# Editing a nanobody against an MmcQ/YjbR family protein

The starting design was a 122-residue nanobody that sat with all three CDRs against its target, an MmcQ/YjbR family DNA-binding protein from Actinomycetota.

Target: MLGLDDLRAYANALPEVEEKTHFRLPSFAVRGEPFAGLERGETTAIVAVDRETAGAAVAEDPATYEEVWRNAGRPIWVGVRVRLASVPAERLRELVEAAWRNKAPNRVVAAYDAER

Starting nanobody: EVQLVESGGGVVQPGGSLRLSCAASGFTFSSYFMYWYRQAAGIERELIASITFSGSTSYVDSVKGRFTISRDNSENTMYLQMNSLRAEDTGLYYCARVRPGGIPSSLSNFYWGQGTLVTVSS

Co-folded model of the target and the binder:
């Protein structure tokens, strides 16, 4: 079963990531933009991917993944909720990287990709 | 190409000090977590210290209070200050960075330097 140590390992492999505490829960940010974090109870993570990425994940396995919106007078997109007990390790790593790409400045992503 | 070059190793008596350096090139050094590992004869490399891109540090218990990891982003260099050295600190010291798409749970997922030898003996 995946947990905080796995999420931390995946996030910290990416450039300019900081671990923060958000309402006493572990959260990871790039240049101040949160992109991954645990929810209360630590059995799920929210990963701030775009809607297309989240939709694909939900279609793959709707028992593991759920689209997340915040209600602030109107729906505001957040990302995908991931059940840590059932998500494959490589898929969680991919989603964490996708969330980081979604939130990171273009120059940070471009420098990272230039190594490839 | 990512390159990591360690230096500063040598022979020292117990209780002595050494400062190791890791010169980095081929990537944006200031953006990445950096790691020190060591390898004694006959055992696998072990993590001893890490430093985040923003400078927060972590140590294994066996080196806490004796070793200090630091970085100078303007010089693309990481350091390990080793004080109160003991015979069990003898080994090859490596700096490391996680490869793109890798995770720090496997030694194959790192870029490595060549290592610098530290020998603590009377």
């Amino acid at each position: 079963m995946l947990g905080l140590d796995d999420l931390r390992a995946y996030a910290n492999a990416l450039p300019e990531v900081e671990e923060k505490t958000h309402f006493r829960l572990p959260s990871f940010a790039v240049r101040g933009e949160p992109f991954a974090g645990l929810e209360r109870g630590e059995t799920t993570a929210i990963v701030a991917v775009d809607r297309e990425t989240a939709g694909a994940a939900v279609a793959e396995d709707p028992a593991t993944y759920e689209e997340v919106w915040r209600n602030a007078g109107r729906p505001i997109w957040v990302g995908v909720r991931v059940r840590l007990a059932s998500v494959p390790a490589e898929r969680l790593r991919e989603l964490v990287e996708a969330a980081w790409r979604n939130k990171a400045p273009n120059r940070v992503v471009a420098a990272y990709d230039a190594e490839r | 190409e990512v390159q990591l070059v360690e230096s500063g190793g040598g022979v020292v008596q117990p209780g002595g000090s050494l400062r190791l350096s890791c010169a980095a090139s081929g990537f944006t050094f200031s953006s990445y977590f950096m790691y020190w590992y060591r390898q004694a004869a006959g055992i696998e490399r072990e993590l001893i210290a890490s430093i985040t891109f923003s400078g927060s540090t972590s140590y294994v218990d066996s080196v806490k209070g004796r070793f200090t990891i630091s970085r100078d982003n303007s010089e693309n260099t990481m350091y390990l200050q080793m004080n109160s050295l003991r015979a069990e600190d003898t080994g090859l010291y490596y700096c490391a960075r996680v490869r793109p798409g890798g995770i720090p749970s496997s030694l194959s997922n790192f870029y490595w330097g060549q290592g610098t030898l530290v020998t603590v003996s009377s």

CDR1 and CDR2 lay along the target's Asn12 to Glu18 stretch, while CDR3 reached across the helices bearing Tyr10, Arg93, Tyr112 and Glu115. Numbering is sequential along each chain and follows no antibody scheme. Every structure and effect described here was computed, and none was measured. Each step was compared with the incumbent, the best design up to that point.

## Step 1: R97Q

Arg97 in CDR3 formed a salt bridge with target Glu115. With glutamine there, predicted affinity fell relative to the incumbent. The variant could not be placed reliably, so its contacts are unknown, but losing the charge pair was the likely cause.

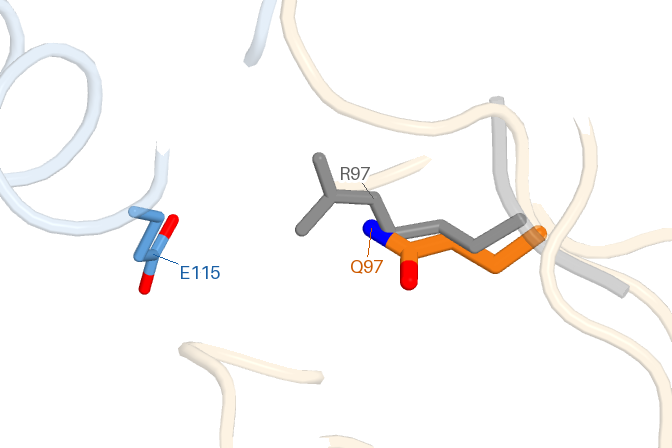
R97Q beside target Glu115, with the old side chain gray, the new one orange and target residues blue. Dashes in these pictures mark polar contacts in a single prediction; the text goes by what most predictions agree on, which may be fewer bonds.

## Step 2: V98G

Val98 in CDR3 rested against target Ala13. The glycine variant was predicted to bind far less tightly than the incumbent. It too lacked a dependable pose. Glycine probably removed a small hydrophobic contact and loosened the base of the loop.

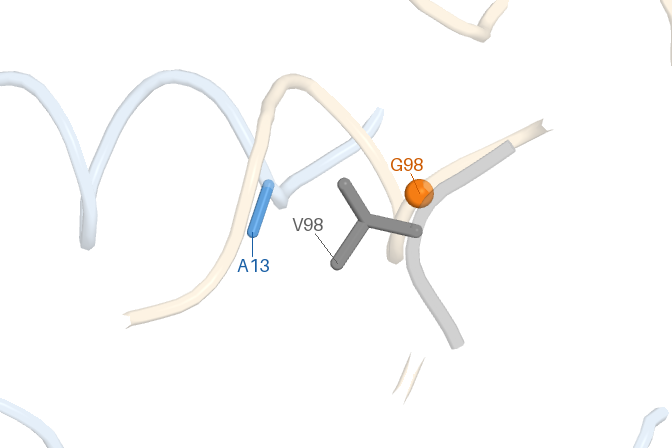
V98G near target Ala13, with the variant laid onto the earlier design's pose.

## Step 3: I103D

Ile103 in CDR3 lay against target Tyr10 and Arg93. For modelled binding, the switch to aspartate was inconsequential, and the incumbent stayed. Asp103 kept only the Arg93 contact. A negative charge near that arginine may have offset the loss of Tyr10, although no salt bridge appeared.

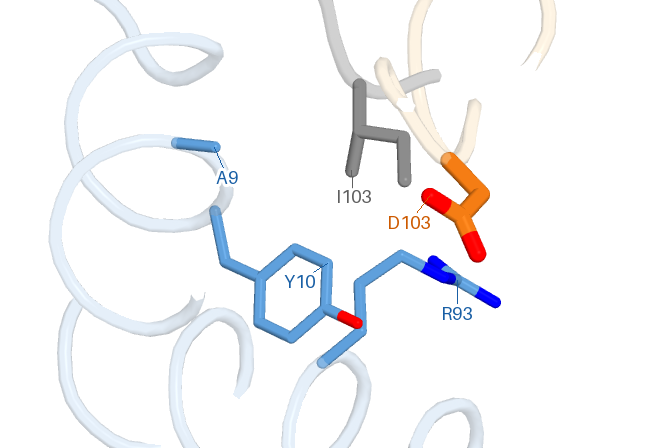
I103D with target Ala9, Tyr10 and Arg93.

## Step 4: F27M

Phe27 in CDR1 only grazed target Glu115. With methionine engineered in, the nanobody was expected to be an essentially unchanged partner, and the edit was not kept. Met27 was equally peripheral, which probably explains the indifference.

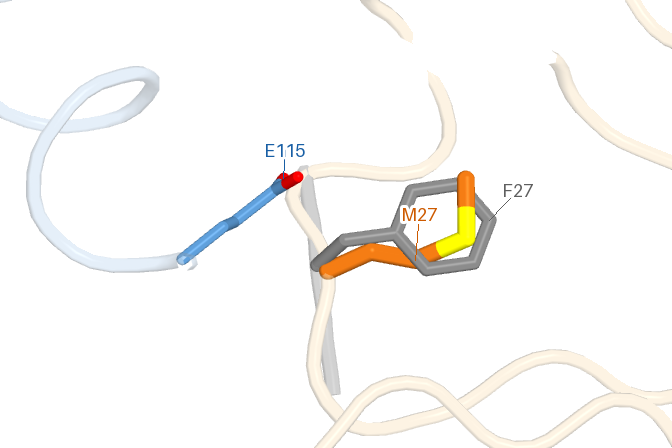
F27M beside target Glu115.

## Step 5: F33A/S58T/V98I

Binder Phe33 leaned on target Asn12 and binder Val98 on Ala13, while Ser58 in CDR2 had no consistent partner. Predicted affinity went up, and the triple variant became the incumbent.

Ala33 only brushed Asn12, Thr58 remained uninvolved, and Ile98 still met Ala13. Binder Tyr32 lost its hydrogen bond to target Glu115. These contacts do not explain the gain, and no single edit can be credited.

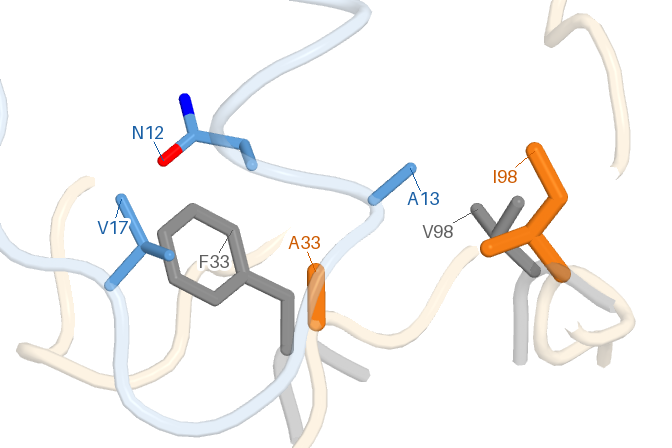
F33A and V98I with target Asn12, Ala13 and Val17.

## Step 6: S31F/P104G

Ser31 in CDR1 sat against target Glu16, held by a backbone-to-backbone hydrogen bond and a side-chain one. Pro104 in CDR3 rested on target Ala9. For this variant, computed affinity dropped below the incumbent's.

Phe31 contacted target Pro15, Glu16 and Ala111 and kept the backbone bond, but had no hydroxyl for the other. Gly104 merely skimmed target Asp6 and Tyr10. The pose shifted: binder Thr28 gained hydrogen bonds to Glu115, while CDR3 lost its salt bridge there and the bond from Gly101 to target Tyr112. Either edit could have unseated the loop.

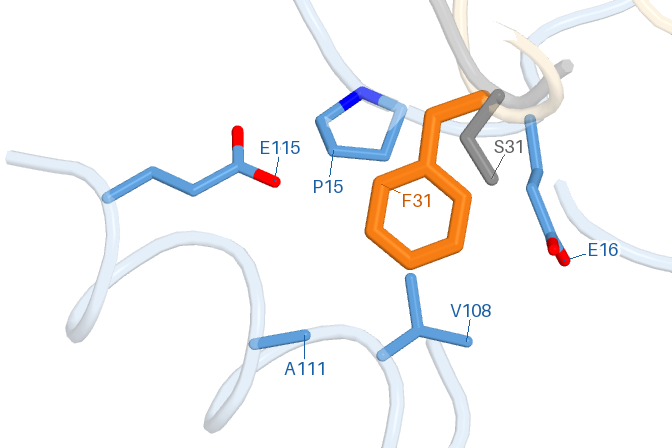
S31F with target Pro15, Glu16, Val108, Ala111 and Glu115.

## Step 7: F53Y

In the incumbent, Phe53 of CDR2 lay over target Glu16 and Glu18. The tyrosine variant was predicted to bind more tightly and was carried forward. Tyr53 contacted target Glu16 and Val17, with no new hydrogen bond. A ring with a polar tip may suit this acidic patch better.

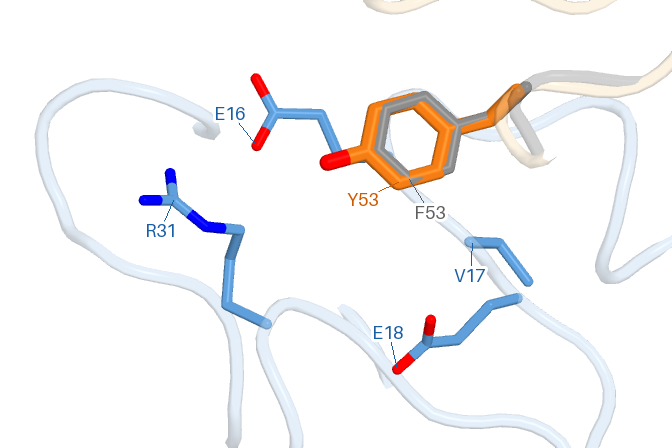
F53Y with target Glu16, Val17, Glu18 and Arg31.

## Step 8: R97Y/P100Y

Binder Arg97 paired with target Glu115, and binder Pro100 nestled against Tyr112, Glu115 and Arg116. For predicted binding, making both tyrosines was severely harmful.

Tyr97 found no lasting contact, and in a shifted pose Tyr100 moved over to target Tyr10, Ala13 and Arg93. Binder Gly101, Ile103 and Pro104 all lost contacts, despite some gains in CDR1. The missing charge and the bulkier loop may both have contributed.

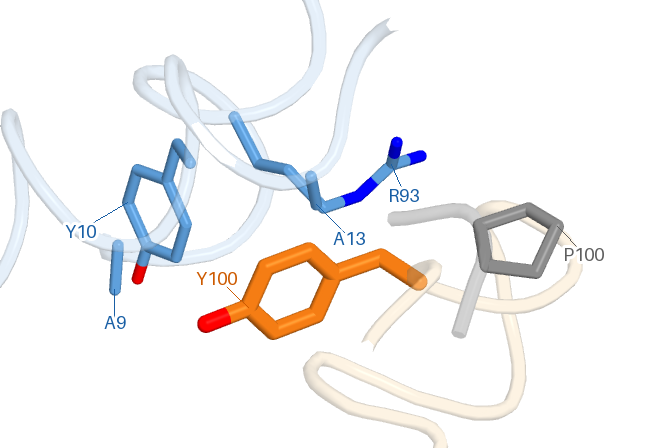
P100Y with target Ala9, Tyr10, Ala13 and Arg93, the old binder laid onto the new pose.

## Step 9: T52V/I98V

Thr52 in CDR2 hardly reached target Asn12, and binder Ile98 sat on Ala13. With valine at both positions, the nanobody was modelled as a tighter partner and became the incumbent.

Val52 settled against Asn12, and the restored Val98 kept Ala13. Binder Tyr32 also picked up target Tyr112, and binder Tyr53 reached Glu18. Trading threonine's hydroxyl for a methyl plausibly improved the fit, but the reversion's share cannot be separated out.

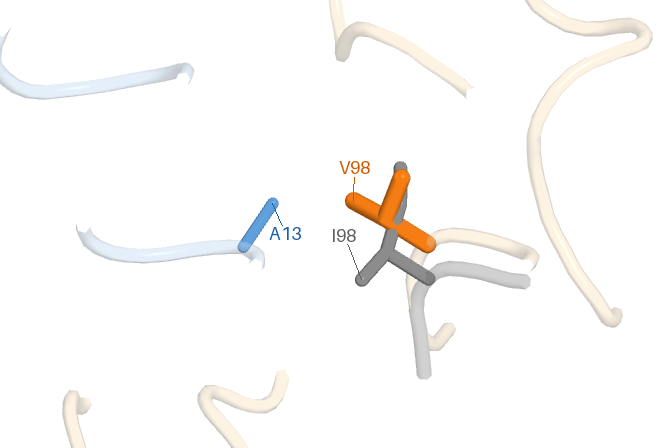
I98V beside target Ala13.

## Step 10: Y32R

Tyr32 in CDR1 contacted target Pro15 and Tyr112. With arginine, predicted affinity went sharply down.

Arg32 looked well connected, with a salt bridge to target Glu115, a hydrogen bond to the Ala13 backbone and continued contact with Pro15. However, it left Tyr112, and hydrogen bonds from binder Ser31 to Glu16 and binder Tyr111 to Glu115 disappeared. The new polar contacts apparently could not repay those losses.

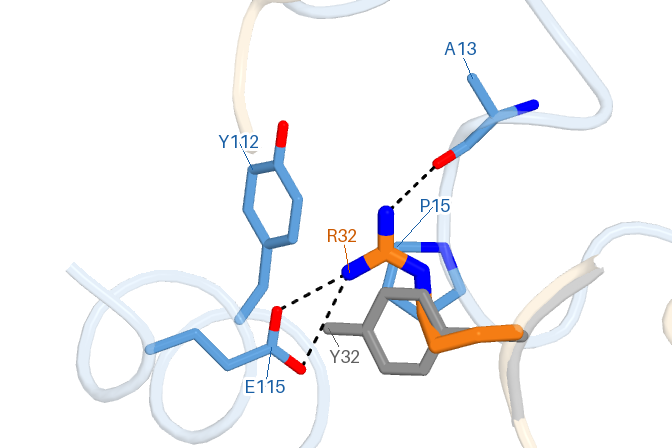
Y32R with target Ala13, Pro15, Tyr112 and Glu115.

## Step 11: Y53Q

Binder Tyr53 covered target Glu16, Val17 and Glu18. For the glutamine variant, computed affinity fell far below the incumbent's. Gln53 instead hydrogen bonded to the backbone of target Asn12 and Leu14, and binder Tyr32 lost Tyr112. The ring's broad contact was probably worth more than those bonds, which must compete with water.

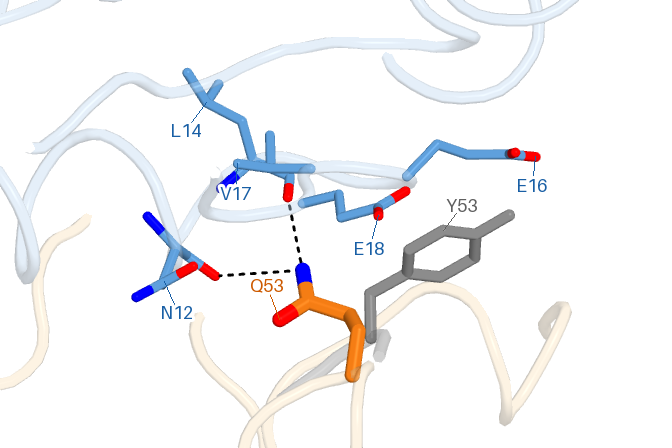
Y53Q with target Asn12, Leu14, Glu16, Val17 and Glu18.

## Step 12: I103L

Binder Ile103 by now touched target Tyr10, Ala89 and Arg93. The leucine variant was expected to bind more tightly, and it took over as incumbent. Leu103 kept those neighbors and added target Glu90. Moving the branch one carbon outward seemingly fitted the helical surface better at the same size.

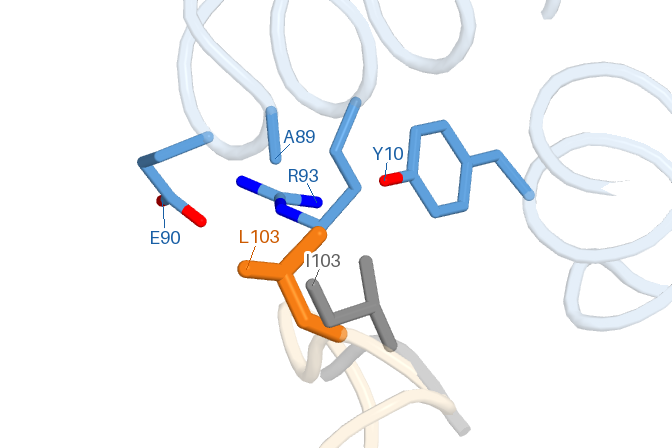
I103L with target Tyr10, Ala89, Glu90 and Arg93.

## Step 13: G102D

Gly102 in CDR3 made only glancing contact with target Arg93. For modelled binding, aspartate here was very harmful.

Asp102 stayed marginal and formed no salt bridge. Binder Leu103 lost target Glu90 and binder Tyr111 lost its bond to Glu115, although CDR1 gained contacts. The loop may need a backbone shape that glycine adopts most easily.

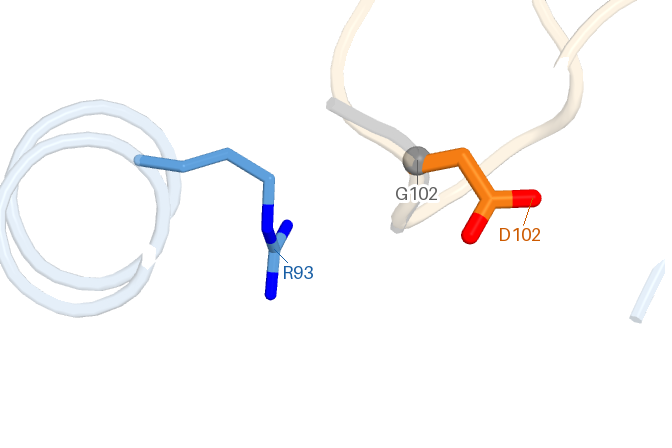
G102D beside target Arg93.

## Step 14: P104I

Binder Pro104 lay against target Ala9 and Tyr10. Installing isoleucine gave a much looser partner in the prediction. Ile104 retained only Ala9, and its neighbor Leu103 lost target Ala89. Proline's rigid ring probably helped position both residues.

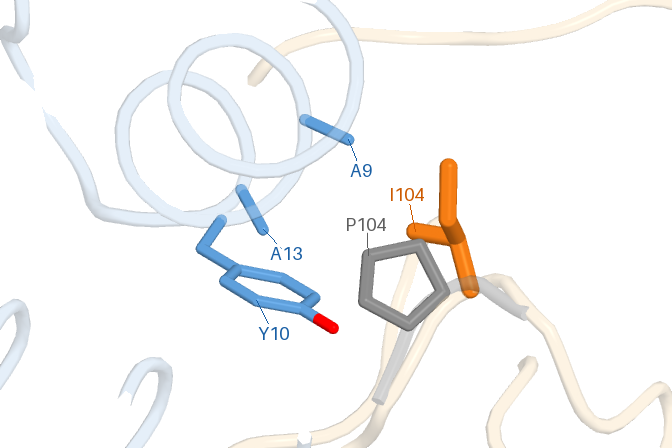
P104I with target Ala9, Tyr10 and Ala13.

## Step 15: V52N

Binder Val52 pressed against target Asn12. With asparagine, predicted affinity went down. Asn52 only brushed target Asn12, Val17 and Glu19. Binder Ala33 gained contact with Asn12, but Tyr53 lost target Glu18, suggesting that a compact nonpolar side chain at 52 supports the neighboring ring.

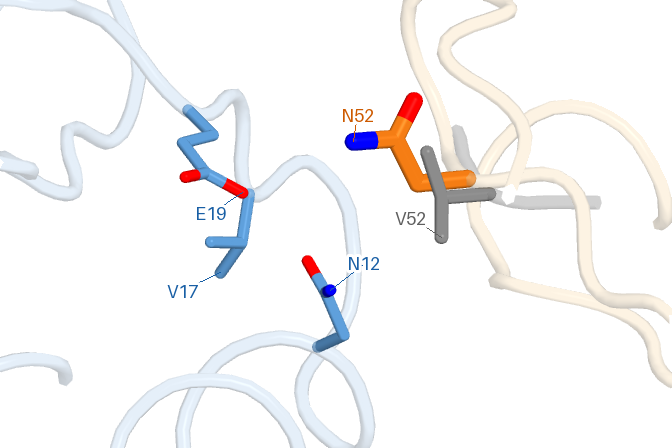
V52N with target Asn12, Val17 and Glu19.

## Step 16: P100M

Binder Pro100 fitted against target Tyr112, Glu115 and Arg116. For the methionine variant, expected affinity fell relative to the incumbent. Met100 kept the same partners and CDR1 even gained contacts, so the contacts do not explain the drop. Lost loop rigidity is one possibility.

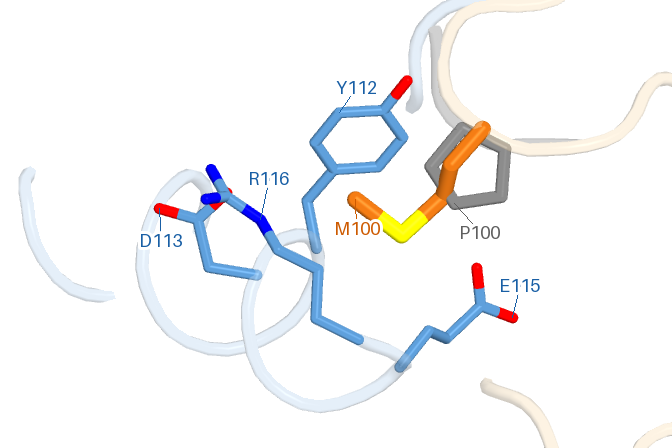
P100M with target Tyr112, Asp113, Glu115 and Arg116.

## Step 17: Y53N

Binder Tyr53 still spanned target Glu16 to Glu18. The asparagine variant was predicted to bind far less tightly than the incumbent. Asn53 scarcely reached Glu16 and Val17. As with glutamine, an amide seemed unable to replace the aromatic surface.

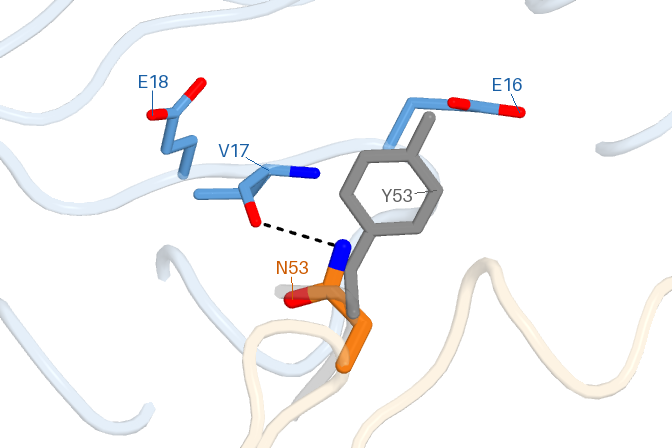
Y53N with target Glu16, Val17 and Glu18.

## Step 18: P104M

Methionine replaced binder Pro104, which rested on target Ala9 and Tyr10. For computed binding, this was strongly harmful. Met104 contacted target Asp5 and Ala9 but left Tyr10, and binder Leu103 lost Glu90. Like isoleucine, it disturbed its neighbor, suggesting that hydrophobicity could not substitute for proline's shape.

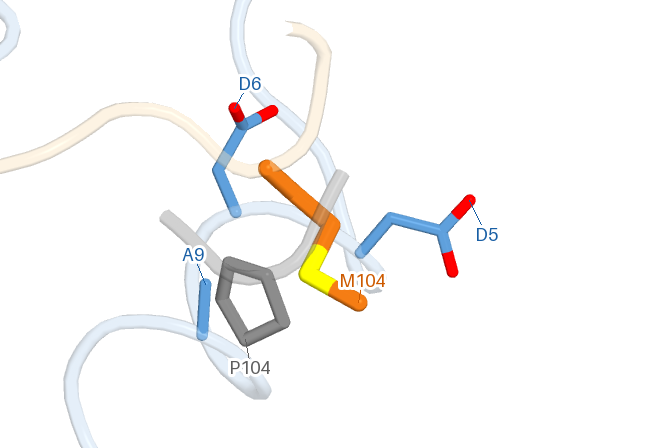
P104M with target Asp5, Asp6 and Ala9, the old binder laid onto the new pose.

## The final design and what this target wants

The best design was the incumbent from step 12, carrying F33A/T52V/F53Y/S58T/I103L, with position 98 back at valine. It was predicted to bind far better than the start, through a confidently modelled interface.

Final nanobody: EVQLVESGGGVVQPGGSLRLSCAASGFTFSSYAMYWYRQAAGIERELIASIVYSGSTTYVDSVKGRFTISRDNSENTMYLQMNSLRAEDTGLYYCARVRPGGLPSSLSNFYWGQGTLVTVSS

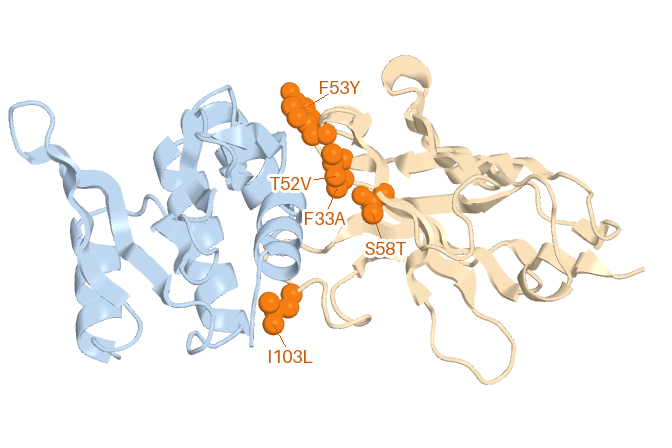
The final complex, with the target pale blue, the binder pale orange and side chains that differ from the start as orange spheres.

Along the target's Asn12 to Glu18 stretch, the predictions favor a compact nonpolar valine at binder position 52 and an aromatic ring at 53, preferably tyrosine. They also favor keeping binder Tyr32 against target Pro15 and Tyr112. Binder Ser31 supplies hydrogen bonds to Glu16, though it was never edited alone.

In CDR3, they favor Arg97 paired with target Glu115, which also accepts a hydrogen bond from binder Tyr111. Position 98 suits a branched hydrophobic residue over target Ala13, and 103 suits leucine against target Tyr10, Ala89, Glu90 and Arg93. Binder Pro100, Gly102 and Pro104 appear to shape the loop, from which the Gly101 backbone bonds to target Arg93 and Tyr112.

The predictions argue against removing the charge at 97, stripping the side chain at 98, trading the rings at 32 or 53 for nonaromatic polar residues, or replacing those prolines or Gly102. On this surface, new polar contacts did not make up for lost aromatic packing or a displaced CDR3.